# Mutations in an antibody Fv directed at a BTB domain protein

The target is a BTB domain-containing protein from birds (Neognathae), and the sequence used may represent only one of its domains. The site is a mostly helical, largely nonpolar surface.

Target sequence: MGGRVQISFPQHAAALLESLNLLRLEGKFCDVHVHVGGRIFPAHKSVLAAASPFFHDKLLLQDGARLLLPPAIDPDAFEGLLHLIYSGHGGGAGVPVGGSGGIL

Starting Fv: VH: EVQLLESGGGLVQPGGSLRLTCATSGFTLSDHGMSWVRQAPGKGLEWVSSYSSYSSLTYYADSVKGRFTISRDNSKSTLSLHMNSLRAEDSALYFCAKGGPFPKSPYAIDSWGQGTLVTVSS VL: DIQMTQSPSTLSASVGDRVTITCRASQSILGLLAWYQQKPGKAPKLLIYTASNLQSGVPSRFSGSGSGTEFTLTISSLQPDDFATYYCQHVLLYPLTFGQGTKVEIK

A model of the two together, with the target as the first chain:
Amino acid sequence: MGGRVQISFPQHAAALLESLNLLRLEGKFCDVHVHVGGRIFPAHKSVLAAASPFFHDKLLLQDGARLLLPPAIDPDAFEGLLHLIYSGHGGGAGVPVGGSGGIL
Amino acid sequence: EVQLLESGGGLVQPGGSLRLTCATSGFTLSDHGMSWVRQAPGKGLEWVSSYSSYSSLTYYADSVKGRFTISRDNSKSTLSLHMNSLRAEDSALYFCAKGGPFPKSPYAIDSWGQGTLVTVSS
Amino acid sequence: DIQMTQSPSTLSASVGDRVTITCRASQSILGLLAWYQQKPGKAPKLLIYTASNLQSGVPSRFSGSGSGTEFTLTISSLQPDDFATYYCQHVLLYPLTFGQGTKVEIK
């Protein structure tokens, strides 16, 4: 065995995001609490901002530990969005928000 | 008045390289998310790449990741797209696109350039 | 990735008709949807941002509605200047995908 060993991690980003998702679900190292329709979702500002220009701008504007989203947003749909952000897989059994007129 | 003027398009062989430049005026470039959006002849709009406003984060469509590099020079008021390893499917009209300013959201492209045409053919 | 699906692909209408174009997202986009108009040989132009807000300078016959995953663009009384291709785009998560477009043709 005389050659160099090449090590690659082709699923590195997905594996890292899955670990960050487990941390989120346990509430560990979270620096923001997102308030949606009376529910509270702990999360990592860096992950949200990196995934979303909406969160990027909101979190730059608000340097606090709390982010309040409009009450018309369905918390179940938002939970699905968090799973998508953290794993690349949409939030399972969540019903798409069906209401007309939801406002951010 | 906001102006976005793209240049640098042209005819190039497969595997070749081009640098697109967007000269901007009428706004502070660093306050805005900026994008490149392309349109192949007779086809729809396709998002290619974005440059975030203050954080200087860069994002790419999977189809161009590793081959294209977006850059911003605030002192020259220019946005650039360096395109390497060009393929026939990269042939399109390339638009420079401006989002809304911080602290407002770049939630929409509120200004578009006229586009610069890239043709990749053998 | 969030997929954006527009319908119809092509639509023929007469001047004065009410025209409705739909856009469906594969996941909730929190109302972060824009509508653009593009005429042949021209750059796109923003019509509607955040699902329902009319961009400055856009005629009031244009309106947008919807939330979550389903959105509509309405032209209340089609004018000769309105035949063009219309695109929706979500701006929630990268990649910031567009719909396939709806071409509006005047009979």
């Amino acid at each position: 065995m005389g050659g160099r060993v090449q090590i690659s991690f082709p699923q590195h980003a997905a594996a890292l995001l899955e670990s960050l998702n487990l941390l989120r679900l346990e509430g560990k190292f979270c620096d923001v609490h997102v308030h949606v329709g009376g529910r509270i979702f702990p999360a990592h500002k860096s992950v949200l901002a990196a995934a979303s220009p909406f969160f990027h701008d909101k979190l730059l504007l608000q340097d606090g530990a709390r982010l309040l989203l409009p009450p018309a947003i369905d918390p179940d749909a938002f939970e699905g969005l968090l799973h998508l952000i953290y794993s690349g897989h949409g939030g399972g059994a969540g019903v798409p928000v069906g209401g007309s007129g939801g406002i951010l | 008045e906001v102006q976005l003027l793209e240049s640098g398009g042209g005819l190039v062989q497969p595997g070749g390289s081009l640098r697109l430049t967007c000269a901007t005026s009428g706004f502070t470039l660093s306050d805005h998310g900026m994008s490149w959006v392309r349109q192949a002849p007779g086809k729809g709009l396709e998002w290619v790449s974005s440059y975030s406003s203050y954080s200087s984060l860069t994002y790419y469509a999977d189809s161009v990741k590793g081959r294209f590099t977006i850059s911003r020079d605030n002192s020259k008021s220019t946005l650039s797209l360096h395109m390497n390893s060009l393929r026939a499917e990269d042939s399109a009209l390339y638009f420079c696109a401006k989002g809304g300013p911080f602290p407002k959201s770049p939630y929409a492209i509120d200004s578009w350039g006229q586009g610069t045409l890239v043709t990749v053919s053998s | 990735d969030i997929q954006m699906t527009q319908s119809p692909s092509t639509l023929s209408a007469s001047v004065g008709d009410r025209v409705t174009i739909t856009c469906r997202a594969s996941q909730s986009i929190l109302g972060l949807l824009a509508w653009y108009q593009q005429k042949p040989g021209k750059a796109p132009k923003l019509l509607i941002y955040t699902a329902s807000n009319l961009q400055s300078g856009v005629p009031s016959r244009f309106s947008g509605s919807g939330s979550g995953t389903e959105f509509t663009l309405t032209i209340s009384s089609l004018q000769p200047d309105d035949f063009a291709t219309y695109y929706c785009q979500h701006v929630l998560l990268y990649p910031l995908t567009f719909g396939q477009g709806t071409k509006v043709e005047i009979k």

Binder residues carry the prefix VH or VL, and residues without one belong to the target. Numbering is sequential along each chain and follows no antibody scheme. All structures and binding outcomes here are computational predictions, not assay results.

In the starting model, VL CDR-L3 lies against target A51 to F54 and against L81, L84 and I85, with CDR-L1 alongside. VH CDR-H2 and CDR-H3 reach A50, F54, H56, L60 and L61. Each variant is made from, and compared with, the best design so far, called the baseline.

(1) VH Y59->D replaces a CDR-H2 tyrosine that rests on target A50 and hydrogen-bonds to its backbone. The mutation is expected to lower affinity for the target and is not kept. No reliable bound structure emerges, so the new contacts are unknown. A negative charge may be poorly suited to a spot beside an alanine and its backbone.

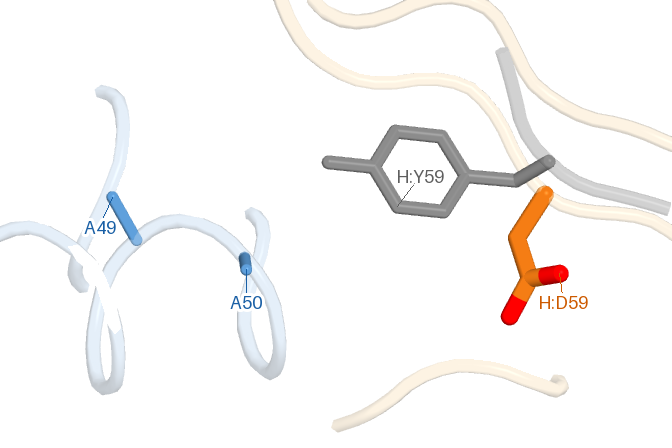
VH Y59->D, with the old side chain in gray, the new one in orange, and target A49 and A50 in blue. Only one of the repeated predictions is pictured each time, with dashes for its possible hydrogen bonds; the discussion ignores those that don't recur across predictions.

(2) VH S52->H enlarges a CDR-H2 serine that only grazes target H56. Predicted affinity increases greatly relative to the baseline, and this variant takes its place. The histidine packs against P53 and H56. The binder also shifts, so that VH F102 gains contact with L61 while VH S55 loses its hydrogen bond and packing with H56. The imidazole ring probably fills space that serine is too short to reach.

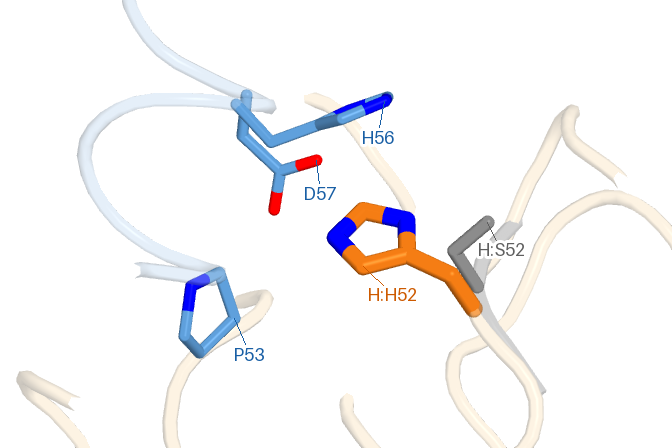
VH S52->H with target P53, H56 and D57.

(3) VH S55->D alters a CDR-H2 serine now in marginal contact with target H56. Carrying it, the binder is predicted to bind far worse than the baseline, which stands. The complex cannot be modelled with confidence. One possible cause is the cost of stripping water from a carboxylate near a helix that already bears the acidic D57.

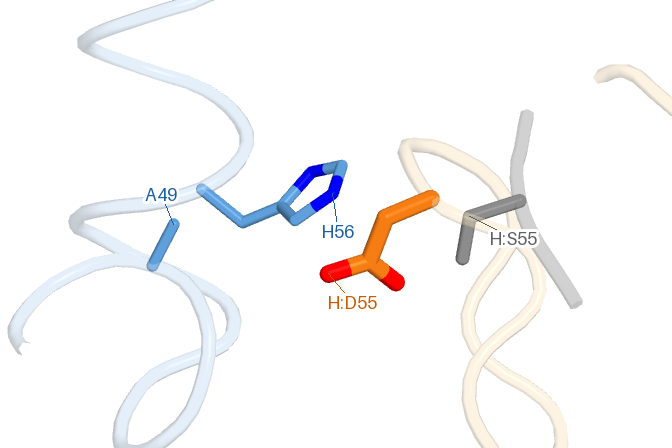
VH S55->D, overlaid on the baseline pose, with target A49 and H56.

(4) VH S55->L/L57->E changes two CDR-H2 residues that each brush target H56. Once the pair is introduced, the Fv becomes a much weaker binder in the prediction, and neither mutation is kept. Both new side chains still only skim H56, but the pose moves, and packing is lost between VH Y59 and A50 and between VH P106 and D57. The added bulk, the added charge or both could be responsible.

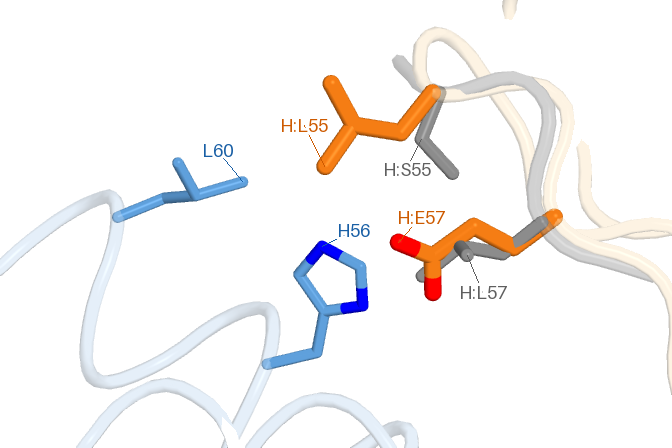
VH S55->L/L57->E with target H56 and L60.

(5) VH Y107->L/VL V91->M replaces a CDR-H3 tyrosine lying against target P53 and F54, and a CDR-L3 valine at the edge of P53. Together the mutations are expected to leave affinity about intact, and the baseline is unchanged. VH L107 retains the F54 contact but not that with P53, while VL M91 lightly touches both. The pose shifts, and VH P106 no longer packs against D57. In this pairing, an aliphatic side chain seems an adequate substitute for the ring.

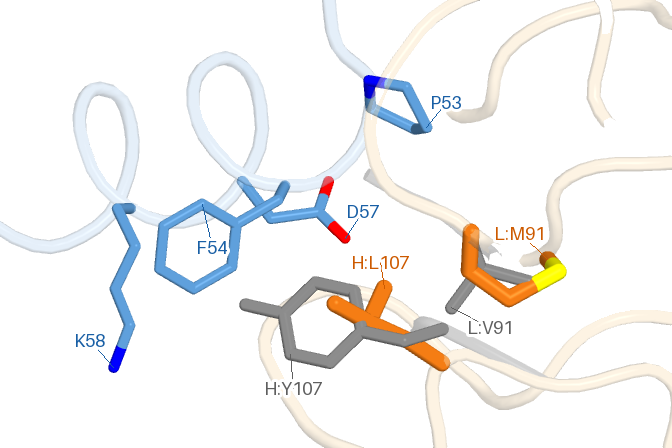
VH Y107->L/VL V91->M with target P53, F54, D57 and K58.

(6) VL L92->G/Y94->D alters two CDR-L3 residues. VL L92 packs against target F54 and L81, VL Y94 covers P53, and their backbones hydrogen-bond to S52 and A51, respectively. Computed affinity decreases sharply against the baseline, and the pair is dropped. The model gives no dependable placement. Loss of nonpolar packing, a more flexible loop and a new charge are all plausible contributors.

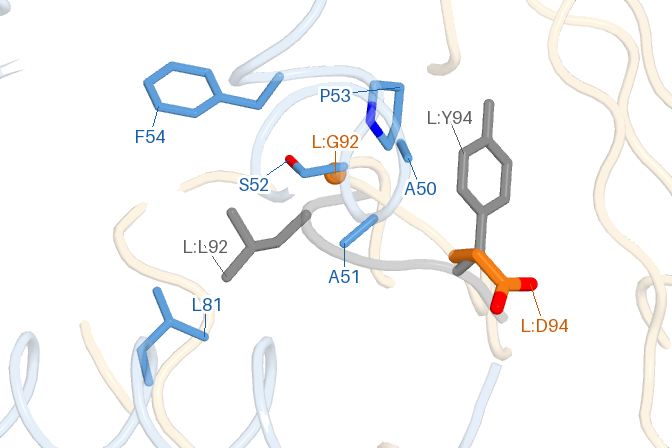
VL L92->G/Y94->D, overlaid on the baseline pose, with target A50 to F54 and L81.

(7) VH F102->H/VL L30->I changes a CDR-H3 phenylalanine that contacts target D57, L60 and L61, and a CDR-L1 leucine that contacts I73 and L81. With both mutations, the binder is predicted to bind worse than the baseline, so they are set aside. VH H102 keeps D57 and L61 but loses L60, and VL I30 keeps I73 while trading L81 for F54. A more polar ring may suit the target leucines less well, or the branching of isoleucine may fit poorly, but the effects cannot be separated.

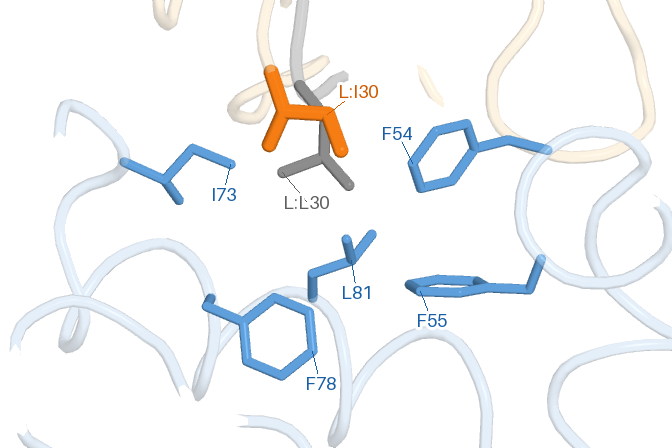
VL L30->I with target F54, F55, I73, F78 and L81.

(8) VL L30->Y substitutes an aromatic residue for the same leucine, which sits against target I73 and L81. Once it is introduced, the Fv is modelled as a far weaker binder, and leucine stays. No trustworthy pose is obtained. Tyrosine may be too large for this hydrophobic patch, or its hydroxyl may lack a partner there.

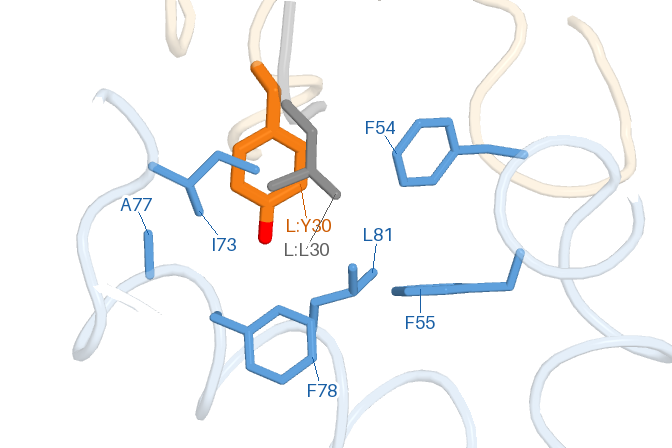
VL L30->Y with target F54, I73, A77, F78 and L81.

(9) VH Y59->N/P106->S replaces the tyrosine that packs against and hydrogen-bonds to target A50, along with a CDR-H3 proline resting on D57. The pair is expected to raise affinity and enters the baseline. Both new residues make only glancing contact with those partners. Elsewhere, VH S55 regains its hydrogen bond to H56, VL Y94 adds packing against A51 and S52, and VH Y54 loses its packing with L60. The changes may let neighboring residues settle more favorably, although neither can be credited alone. Compared with variant 1, the result suggests that VH position 59 can do without its ring if the replacement is neutral.

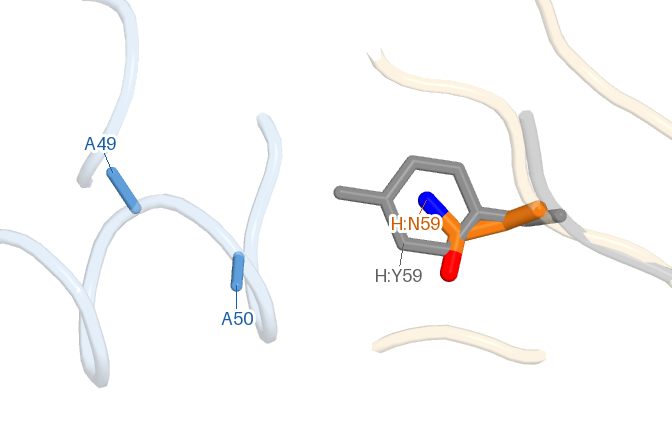
VH Y59->N with target A49 and A50.

(10) VL L92->R/Y94->E puts charged residues in place of the leucine on target F54 and L81 and the tyrosine now spanning A51, S52 and P53. With the baseline as reference, predicted affinity falls steeply, and the variant is discarded. Its bound arrangement is uncertain. As in variant 6, the loop gives up hydrophobic side chains, and burying charges against this uncharged surface is probably costly.

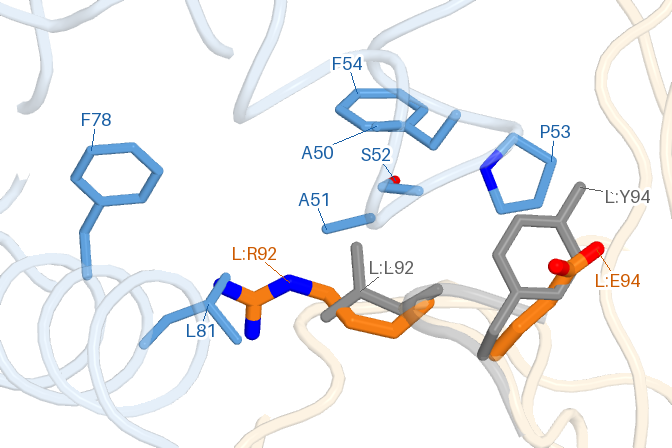
VL L92->R/Y94->E, overlaid on the baseline pose, with target A50 to F54, F78 and L81.

(11) VH S55->Y/VL Y94->T exchanges the serine hydrogen-bonded to target H56 and the tyrosine lying along A51 to P53. Carrying these mutations, the binder is computed to bind much worse than the baseline, and neither is retained. The Fv cannot be placed reliably. Tyrosine may crowd H56, threonine may cover too little of P53, or both. Together with variants 3 and 4, this is consistent with a preference for a small, neutral residue at VH position 55.

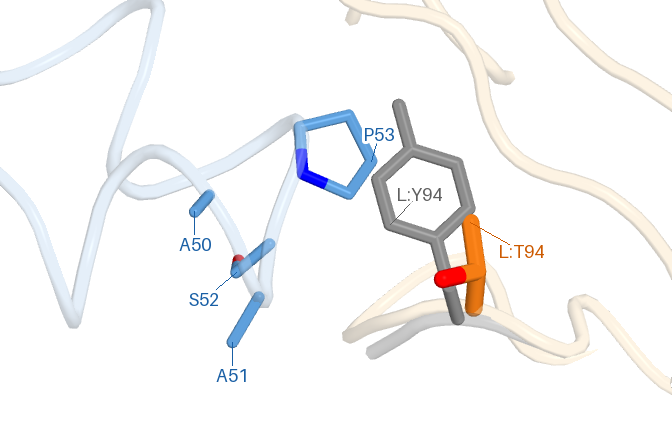
VL Y94->T, overlaid on the baseline pose, with target A50 to P53.

(12) VL Y94->F/L96->Y removes the hydroxyl from the tyrosine on target A51 to P53 and enlarges a CDR-L3 leucine that also meets P53. With the pair in place, the Fv is predicted to become a far weaker binder, and the baseline holds. Both new rings contact P53. VL F94 keeps the backbone hydrogen bond with A51 but loses packing against A51 and S52, and VL L93 loses L81. The larger VL Y96 may displace the loop, or the hydroxyl may matter, but these modest contact changes do not fully explain so large a drop.

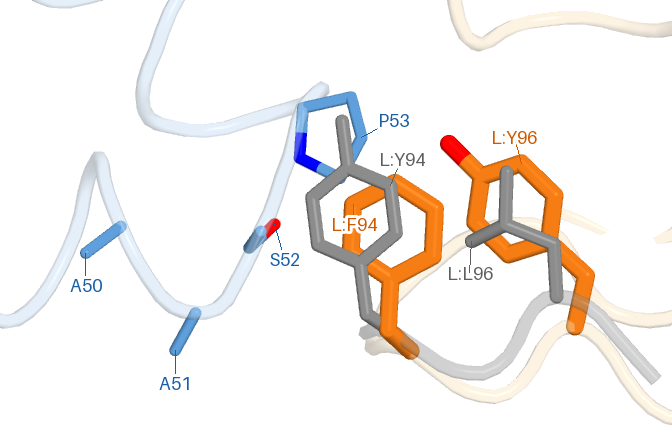
VL Y94->F/L96->Y with target A50 to P53.

(13) VL L30->Y is now made in the current baseline, where the leucine still contacts target I73 and L81. The mutation is expected to lower affinity greatly and is again left out. As in variant 8, the pose is unresolved. The repeat suggests a local mismatch that the intervening VH mutations do not relieve.

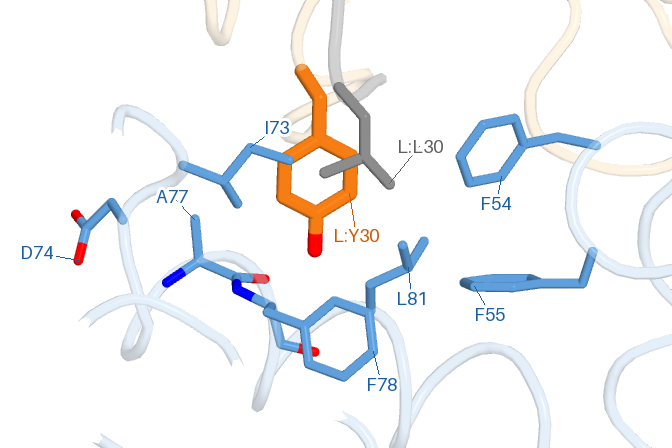
VL L30->Y, overlaid on the baseline pose, with target F54, I73, A77, F78 and L81.

(14) VL L92->R changes only the leucine that lies against target F54 and L81 and bonds through its backbone to S52. Modelled affinity decreases greatly from the baseline, which is retained. No convincing complex is found. This mutation is thus enough for a large predicted loss without its partner from variant 10, probably because a long, charged side chain is ill suited to a hydrophobic patch.

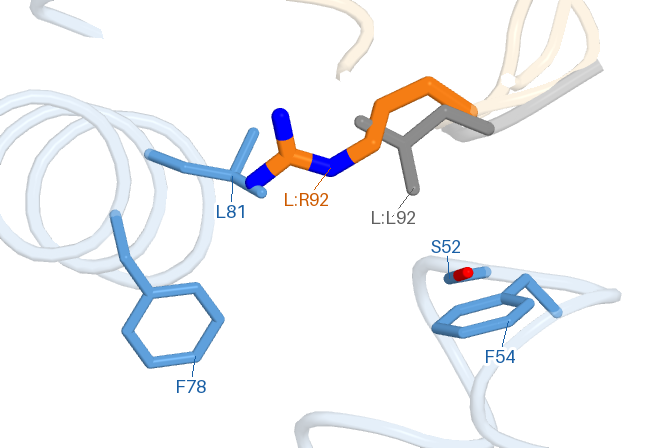
VL L92->R, overlaid on the baseline pose, with target S52, F54, F78 and L81.

(15) VH Y54->G removes a CDR-H2 side chain that now only grazes target L60. Carrying it, the binder is predicted to bind better than the baseline, and the mutation is carried forward. Glycine remains in marginal contact with L60, so the contacts do not explain the gain. It may allow the loop a more favorable backbone conformation while shedding a ring that contributes little.

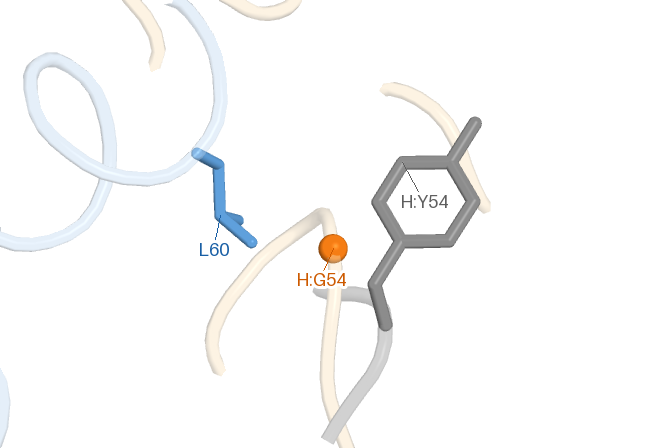
VH Y54->G with target L60.

(16) VL L92->N swaps the leucine on target F54 and L81 for a polar residue of similar size. Once it is introduced, the Fv is expected to be a much weaker binder, and the mutation is not adopted. Asparagine preserves the backbone hydrogen bond to S52 and the L81 contact but loses F54, while VH H52 loses its packing with P53. Read alongside the glycine and arginine variants, this suggests that the position needs hydrophobic bulk and that the backbone bond is not sufficient.

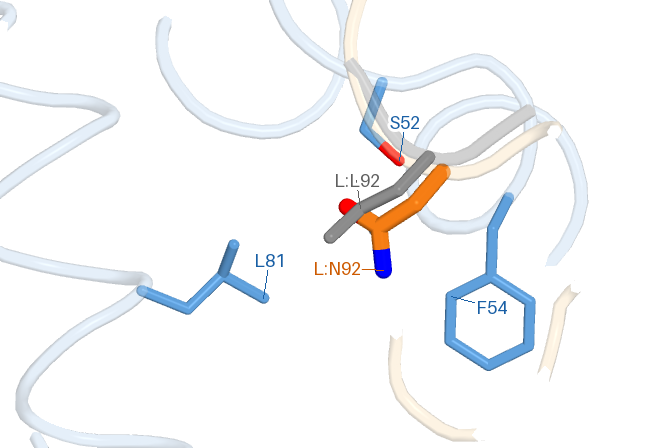
VL L92->N with target S52, F54 and L81.

The best design overall is variant 15, which carries VH S52->H/Y54->G/Y59->N/P106->S and an unchanged VL. It is predicted to bind far better than the starting Fv, and its interface is modelled with confidence.

Final Fv: VH: EVQLLESGGGLVQPGGSLRLTCATSGFTLSDHGMSWVRQAPGKGLEWVSSYHSGSSLTNYADSVKGRFTISRDNSKSTLSLHMNSLRAEDSALYFCAKGGPFPKSSYAIDSWGQGTLVTVSS VL: DIQMTQSPSTLSASVGDRVTITCRASQSILGLLAWYQQKPGKAPKLLIYTASNLQSGVPSRFSGSGSGTEFTLTISSLQPDDFATYYCQHVLLYPLTFGQGTKVEIK

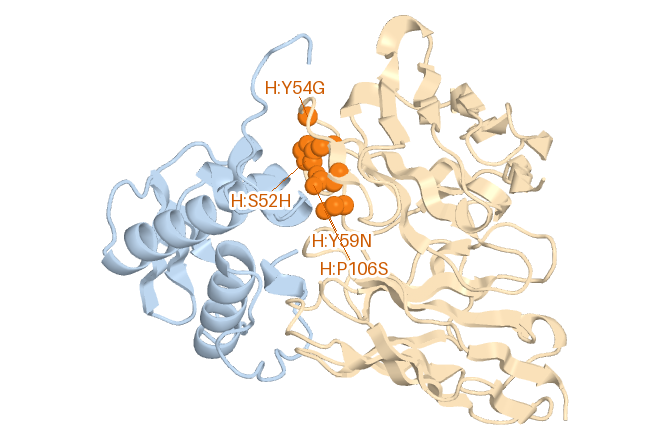
The final complex, with the target in pale blue, the binder in pale orange and the side chains that differ from the start as orange spheres.

The predictions favor a hydrophobic VL surface centered on CDR-L3. VL L92 covers target F54 and L81, and VL Y94 and VL L96 meet P53, with backbone hydrogen bonds tying the loop to A51 and S52. VL L93, which is never varied, reaches L81, L84 and I85. Leucine is also favored at VL position 30, where it contacts L81 and I103 in the final model.

On the VH side, the predictions favor histidine at position 52, which packs against P53 and H56 and hydrogen-bonds to D57 in the final model. Small, neutral residues suit its surroundings: VH G54, VH S55 bonded to H56, and VH N59 and VH S106 as a pair. VH F102 supplies a nonpolar ring for L60 and L61, and VH S105 hydrogen-bonds to D57. The clearest changes to avoid are polar or charged residues at VL position 92, tyrosine at VL position 30, and aspartate at VH position 55 or 59. Replacing VL Y94 is also disfavored, although that evidence comes entirely from paired mutations.